# Nanobody design against a KTSC domain-containing protein

Target, a KTSC domain-containing protein: MSIPEMVPVASSNVAEIGHDANTEVLFIRFNDGSLYTYKGVPVFEYEGLLSADSVGSYLHRNIKGNYPYERIG

Starting nanobody (numbered sequentially, not by an antibody scheme): QVQLQESGGGLVQAGGSLRLSCAASGRTDSINSMGWFRQAPGKEREFVATVDLYTGKTVYADFVKGRFTLSRDNAKNMVYLQMNSLKPEDTAVYYCGASKHFHITTRLSDYNYWGQGTQVTVSS

All structures and binding effects here are computed estimates, and only experiments could confirm them.

## 1. F102L and H103R

Where F102L and H103R were made in CDR3, the binder's predicted affinity slipped. The mutations exchanged two neighbouring rings for a branched aliphatic side chain and a long, positive one. Neither this candidate nor the starting design could be placed reliably on the target, so contacts could not explain the drop. The starting design remained the current lead.

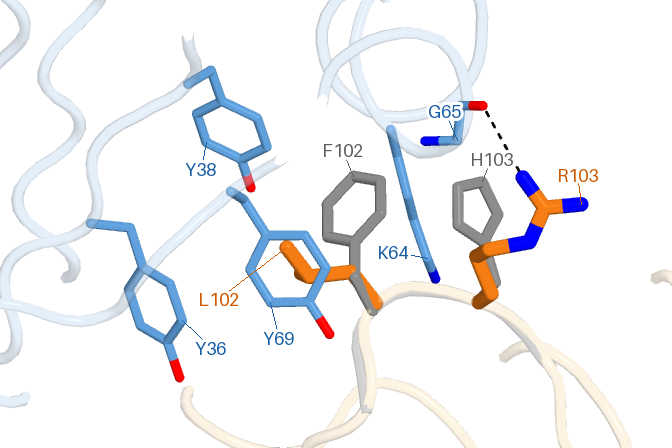
F102L and H103R with target Y36, Y38, K64 and Y69, the old binder overlaid on the new pose (old side chains gray, new ones orange, target residues blue). In every panel, a dashed line is a polar contact in that particular model; the description keeps to bonds found in a majority of the models.

## 2. Y54I and R107F

Against the target, the Y54I/R107F variant was predicted to perform worse than the current lead. It gave up an aromatic ring in CDR2 and a positive charge in CDR3, both for hydrophobic side chains. Its position on the target was uncertain, and neither mutation could be singled out.

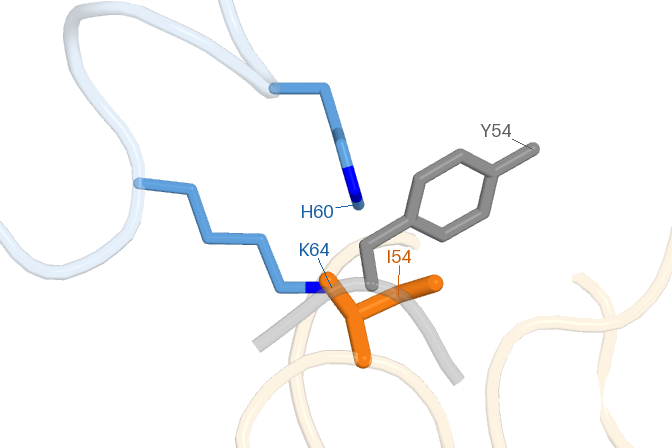
Y54I with target H60 and K64.

## 3. D52L

Per the model, binding after D52L moved downward. Leucine is close to aspartate in shape but cannot form hydrogen bonds or salt bridges with its side chain. That suggested a use for the carboxylate in CDR2, though no dependable pose showed a partner.

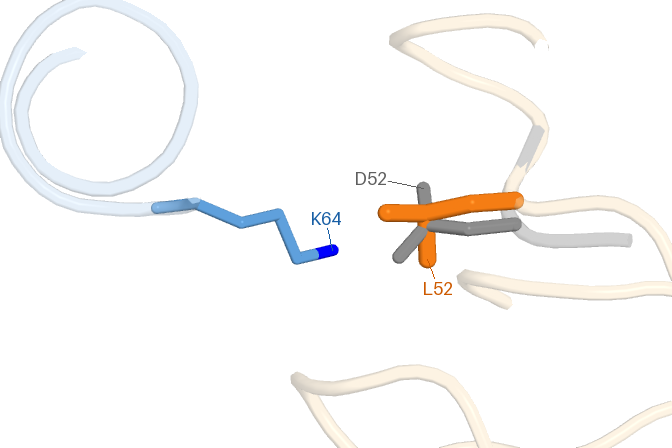
D52L with target K64.

## 4. F102E

The modelled grip of the F102E variant on the target loosened. This mutation put a negative charge in place of a hydrophobic CDR3 ring. The binding mode was unresolved, but the result hinted that the phenylalanine was useful.

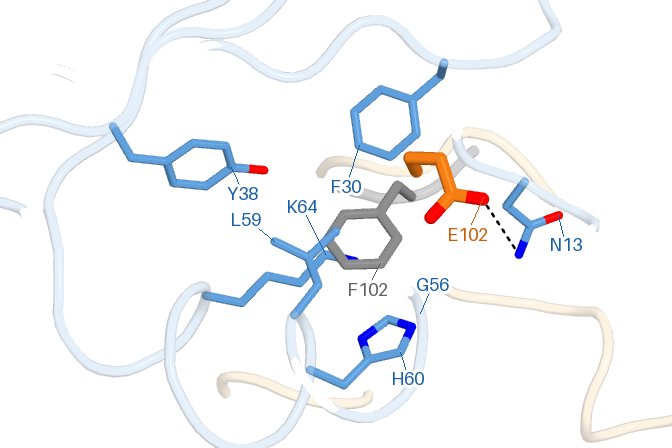
F102E with target F30, L59, H60 and K64.

## 5. F102Y and H103M

Benchmarked against the current lead, the F102Y/H103M variant ranked lower for predicted binding. Tyrosine kept the ring at 102 and added a hydroxyl, while methionine replaced histidine's polar ring with a flexible, nonpolar chain. Without a trustworthy pose, either could have been responsible.

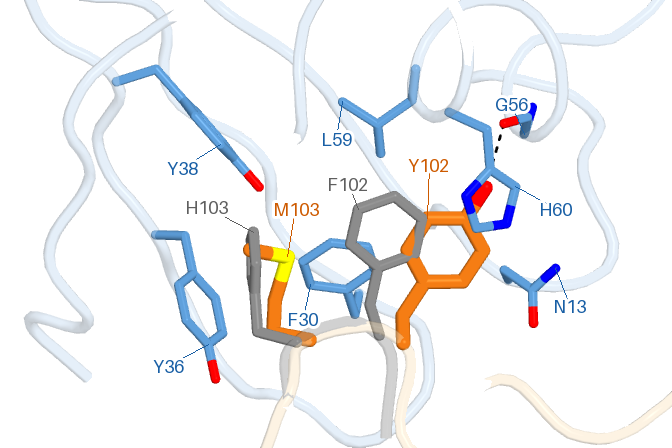
F102Y and H103M with target F30, Y36, Y38 and L59.

## 6. H103D

Here H103D lowered predicted binding. Aspartate can accept hydrogen bonds, but it is negative and lacks histidine's flat ring. No specific interaction could be blamed, because the placement was again doubtful.

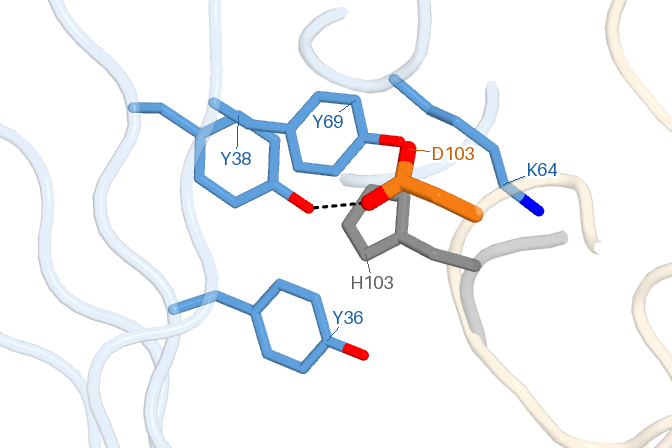
H103D with target Y36, Y38, K64 and Y69.

## 7. F102N and H103L

With F102N and H103L in place, the binder's computed affinity fell. The pair made position 102 polar and position 103 hydrophobic, removing both rings. The model settled on no clear binding mode, leaving the cause open.

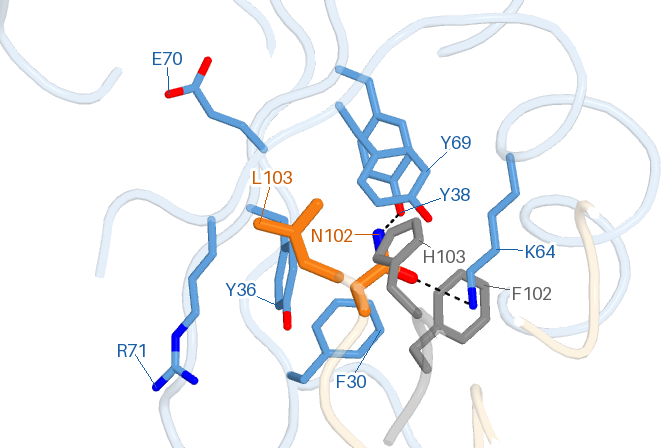
F102N and H103L with target F30, Y36, Y38 and Y69.

## 8. D52Q and I104F

The D52Q/I104F variant was expected to perform worse against the target than the current lead. Glutamine kept CDR2 position 52 polar but removed its charge, and phenylalanine added bulk to CDR3. The drop echoed D52L, although the second mutation and an unreliable pose prevented a firm reading.

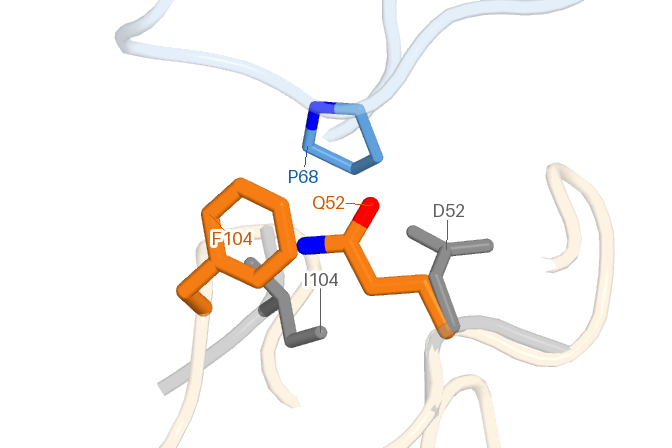
D52Q and I104F with target P68, the old binder overlaid on the new pose.

## 9. H103S

After H103S, modelled binding moved downward. Serine offered a hydrogen-bonding group but little packing surface. The pose was still uncertain, yet serine and aspartate had each fallen short alone, suggesting that polarity was not enough to replace this histidine.

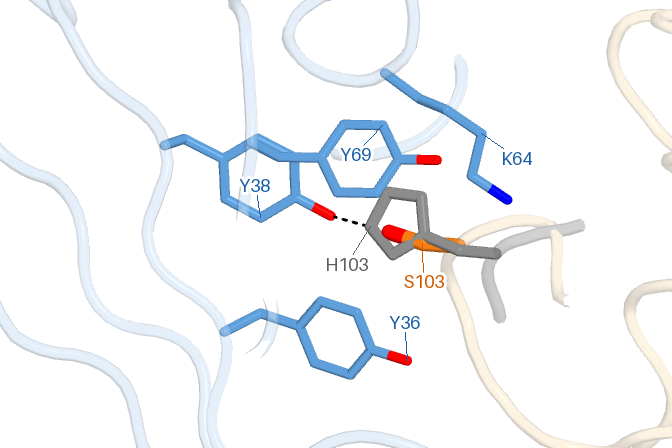
H103S with target Y36, Y38, K64 and Y69.

## 10. K57E

The predicted grip of the K57E variant tightened. This charge reversal in CDR2 gave a pose clear enough to interpret, with the binder's E57 just brushing target Y69. So light a contact hardly explained the gain. Swapping positive for negative may have suited a target surface bearing K64 and R71. This candidate became the current lead.

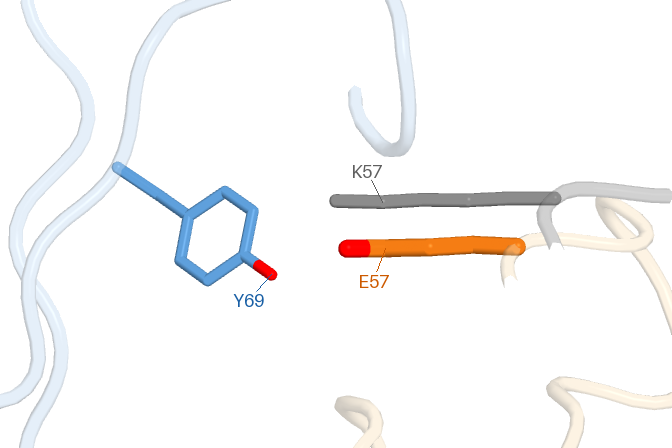
K57E with target Y69.

## 11. N32D and T55L

Compared with the current lead, the N32D/T55L variant ranked higher for computed binding. In the binder's CDR1, N32 had hydrogen-bonded to target H60. Aspartate kept that bond and added a salt bridge to target K64. In CDR2, T55 had rested against the same lysine, and leucine extended the contact to target G65.

The new charge pair was a plausible source of the gain, but the two effects were not separated. Both mutations were carried forward.

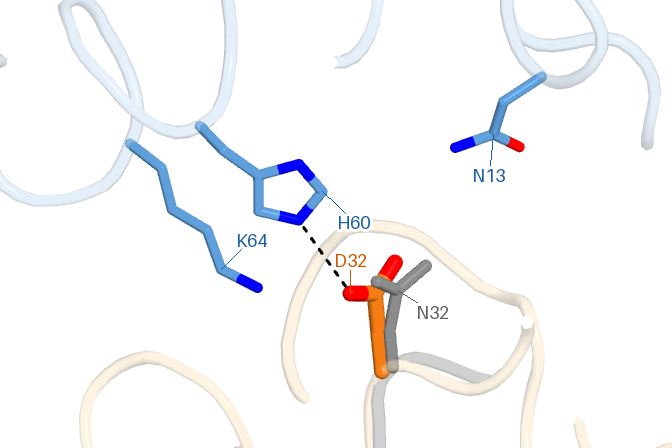
N32D with target N13, H60 and K64.

## 12. L55Q and E57D

Here L55Q and E57D lowered predicted binding sharply. Glutamine still lay against target K64 and gained a hydrogen bond to its backbone, but lost leucine's contact with target G65. Neither glutamate nor the shorter aspartate at binder position 57 held a lasting contact.

Farther away, the binder's R107 stopped packing against target R71, and its D110 was no longer near the like-charged target D32. These distant changes suggested a shifted pose whose cost outweighed the new hydrogen bond. Candidate 11 remained the current lead.

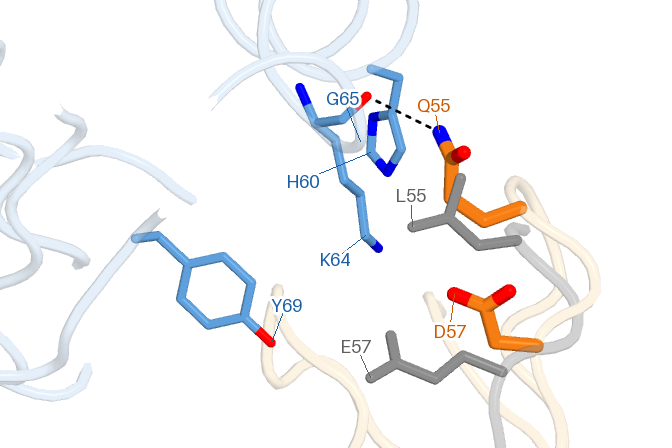
L55Q and E57D with target H60, K64, G65 and Y69.

## 13. S30I and D110E

Where S30I and D110E were made, predicted affinity climbed. Binder position 30, in CDR1, had no persistent contact as either serine or isoleucine. In CDR3, D110 had formed a salt bridge with target R71 while sitting close to the negative target D32. The longer glutamate kept the bridge without that close approach.

Reduced repulsion may have helped, though an indirect effect of S30I could not be excluded. Both mutations entered the current lead.

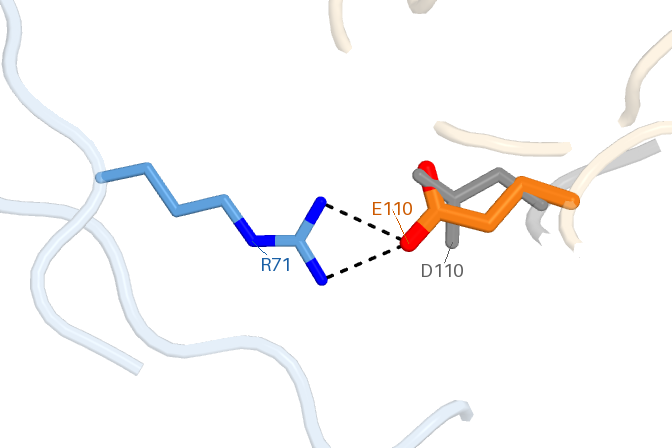
D110E with target R71.

## 14. D32S and H103V

Against the target, the D32S/H103V variant was predicted to perform far worse than the current lead. The binder's D32 had linked target H60 and K64. Its H103 had nestled against target Y36, Y38 and Y69, hydrogen-bonding to Y38.

Serine cannot form a salt bridge, and valine has neither a ring nor a polar group. The pose became unreliable, plausibly because two anchors were removed together. The mutations were discarded.

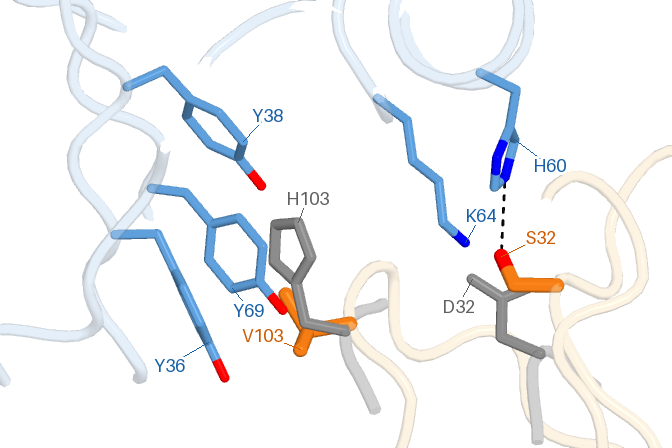
H103V and D32S with target Y36, Y38, H60, K64 and Y69.

## 15. L55T and I104P

Per the model, binding after L55T and I104P moved upward. Restoring threonine in CDR2 kept the packing on target K64 and gave up target G65. In CDR3, proline only grazed target Y69, as isoleucine had.

The new contacts appeared elsewhere. The binder's D52 now packed against target K64, and its E57 both packed against and hydrogen-bonded to target Y69. Proline may have constrained CDR3 favorably, or the smaller threonine may have let CDR2 settle closer. This candidate became the current lead.

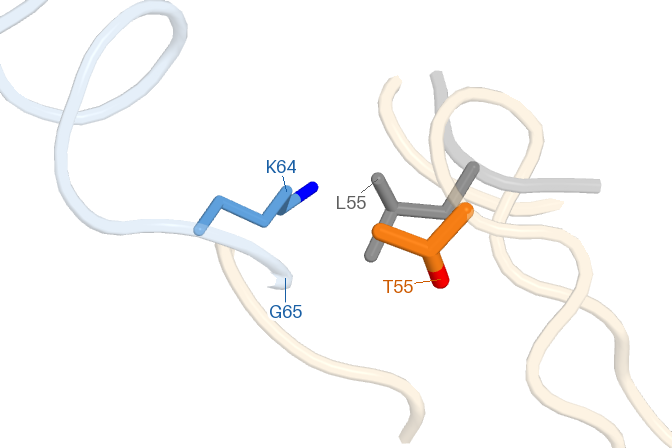
L55T with target K64 and G65.

## 16. D32M and E110V

The modelled grip of the D32M/E110V variant loosened greatly. The binder's D32 had engaged target H60 and K64. Its E110 had paired with target R71, although in the current lead it also lay near target D32, so the relief seen in candidate 13 had not lasted.

Methionine and valine could form neither salt bridge, and the model no longer placed the binder with confidence. Losing both charge pairs was the likely cause, and neither mutation was kept.

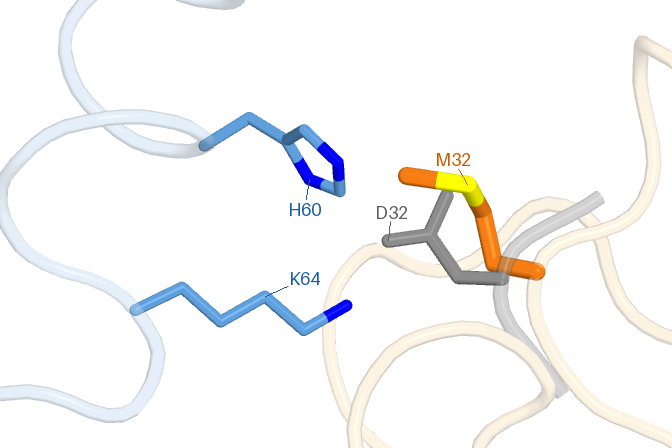
D32M with target H60 and K64.

## 17. P104L and R107S

Benchmarked against the current lead, the P104L/R107S variant ranked far lower for predicted binding. In CDR3, P104 had lightly touched target Y69, and R107 had packed against target R71 despite their shared charge. Neither replacement kept a stable contact.

The binder also lost D52's packing on target K64 and both of E57's interactions with target Y69. Their disappearance along with proline fitted a loop-shaping role for P104, but the loss of arginine's broad packing surface could also have been responsible.

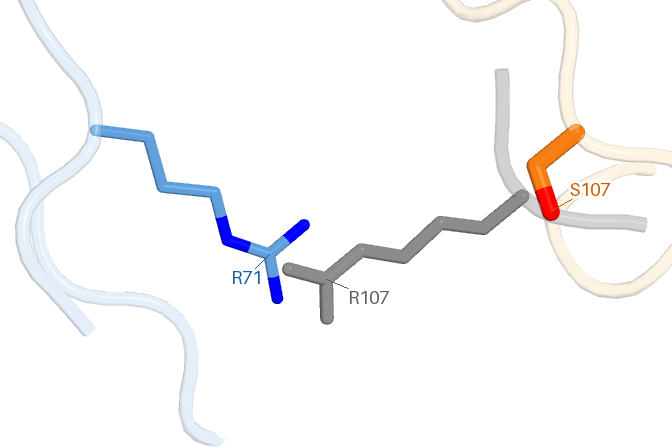
R107S with target R71.

## Final design

Candidate 15 was the best overall, with a confidently modelled interface and far better predicted binding than the start. It carried S30I, N32D, K57E, I104P and D110E.

Final sequence: QVQLQESGGGLVQAGGSLRLSCAASGRTDIIDSMGWFRQAPGKEREFVATVDLYTGETVYADFVKGRFTLSRDNAKNMVYLQMNSLKPEDTAVYYCGASKHFHPTTRLSEYNYWGQGTQVTVSS

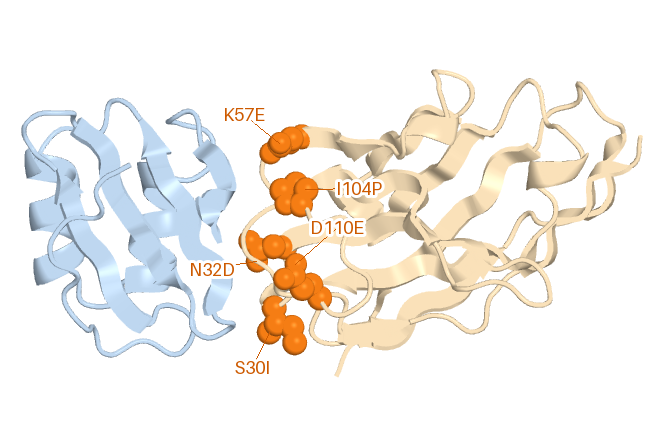
The whole final complex, with the target pale blue, the binder pale orange and side chains that differ from the start as orange spheres.

## What the target wants from a binder

The predictions favored acidic side chains facing the target's positive residues. Binder D32 and D52 both formed salt bridges with target K64, and the former also hydrogen-bonded to target H60. Binder E110 paired with target R71, while E57, the only mutation that helped when made alone, ended up hydrogen-bonded to target Y69.

They also favored rings along the target's aromatic and hydrophobic surface. Binder F102 packed against target F30, L59, H60 and K64, with a backbone hydrogen bond to K64. Binder H103 combined packing on target Y36, Y38 and Y69 with a hydrogen bond to Y38. Binder H101, never varied, hydrogen-bonded to target D32 and Y36, and binder Y54 lay against target H60.

In supporting positions, the model favored T55 together with P104, and the long R107 against target R71. The value of binder I30 remained unexplained.

The predictions argued against neutralizing binder positions 32, 52 or 110, replacing F102 or H103, or exchanging R107 just because it faced a like charge. Much of that evidence came from paired mutations or uncertain poses, so it applied more firmly to the combinations tried than to any single residue.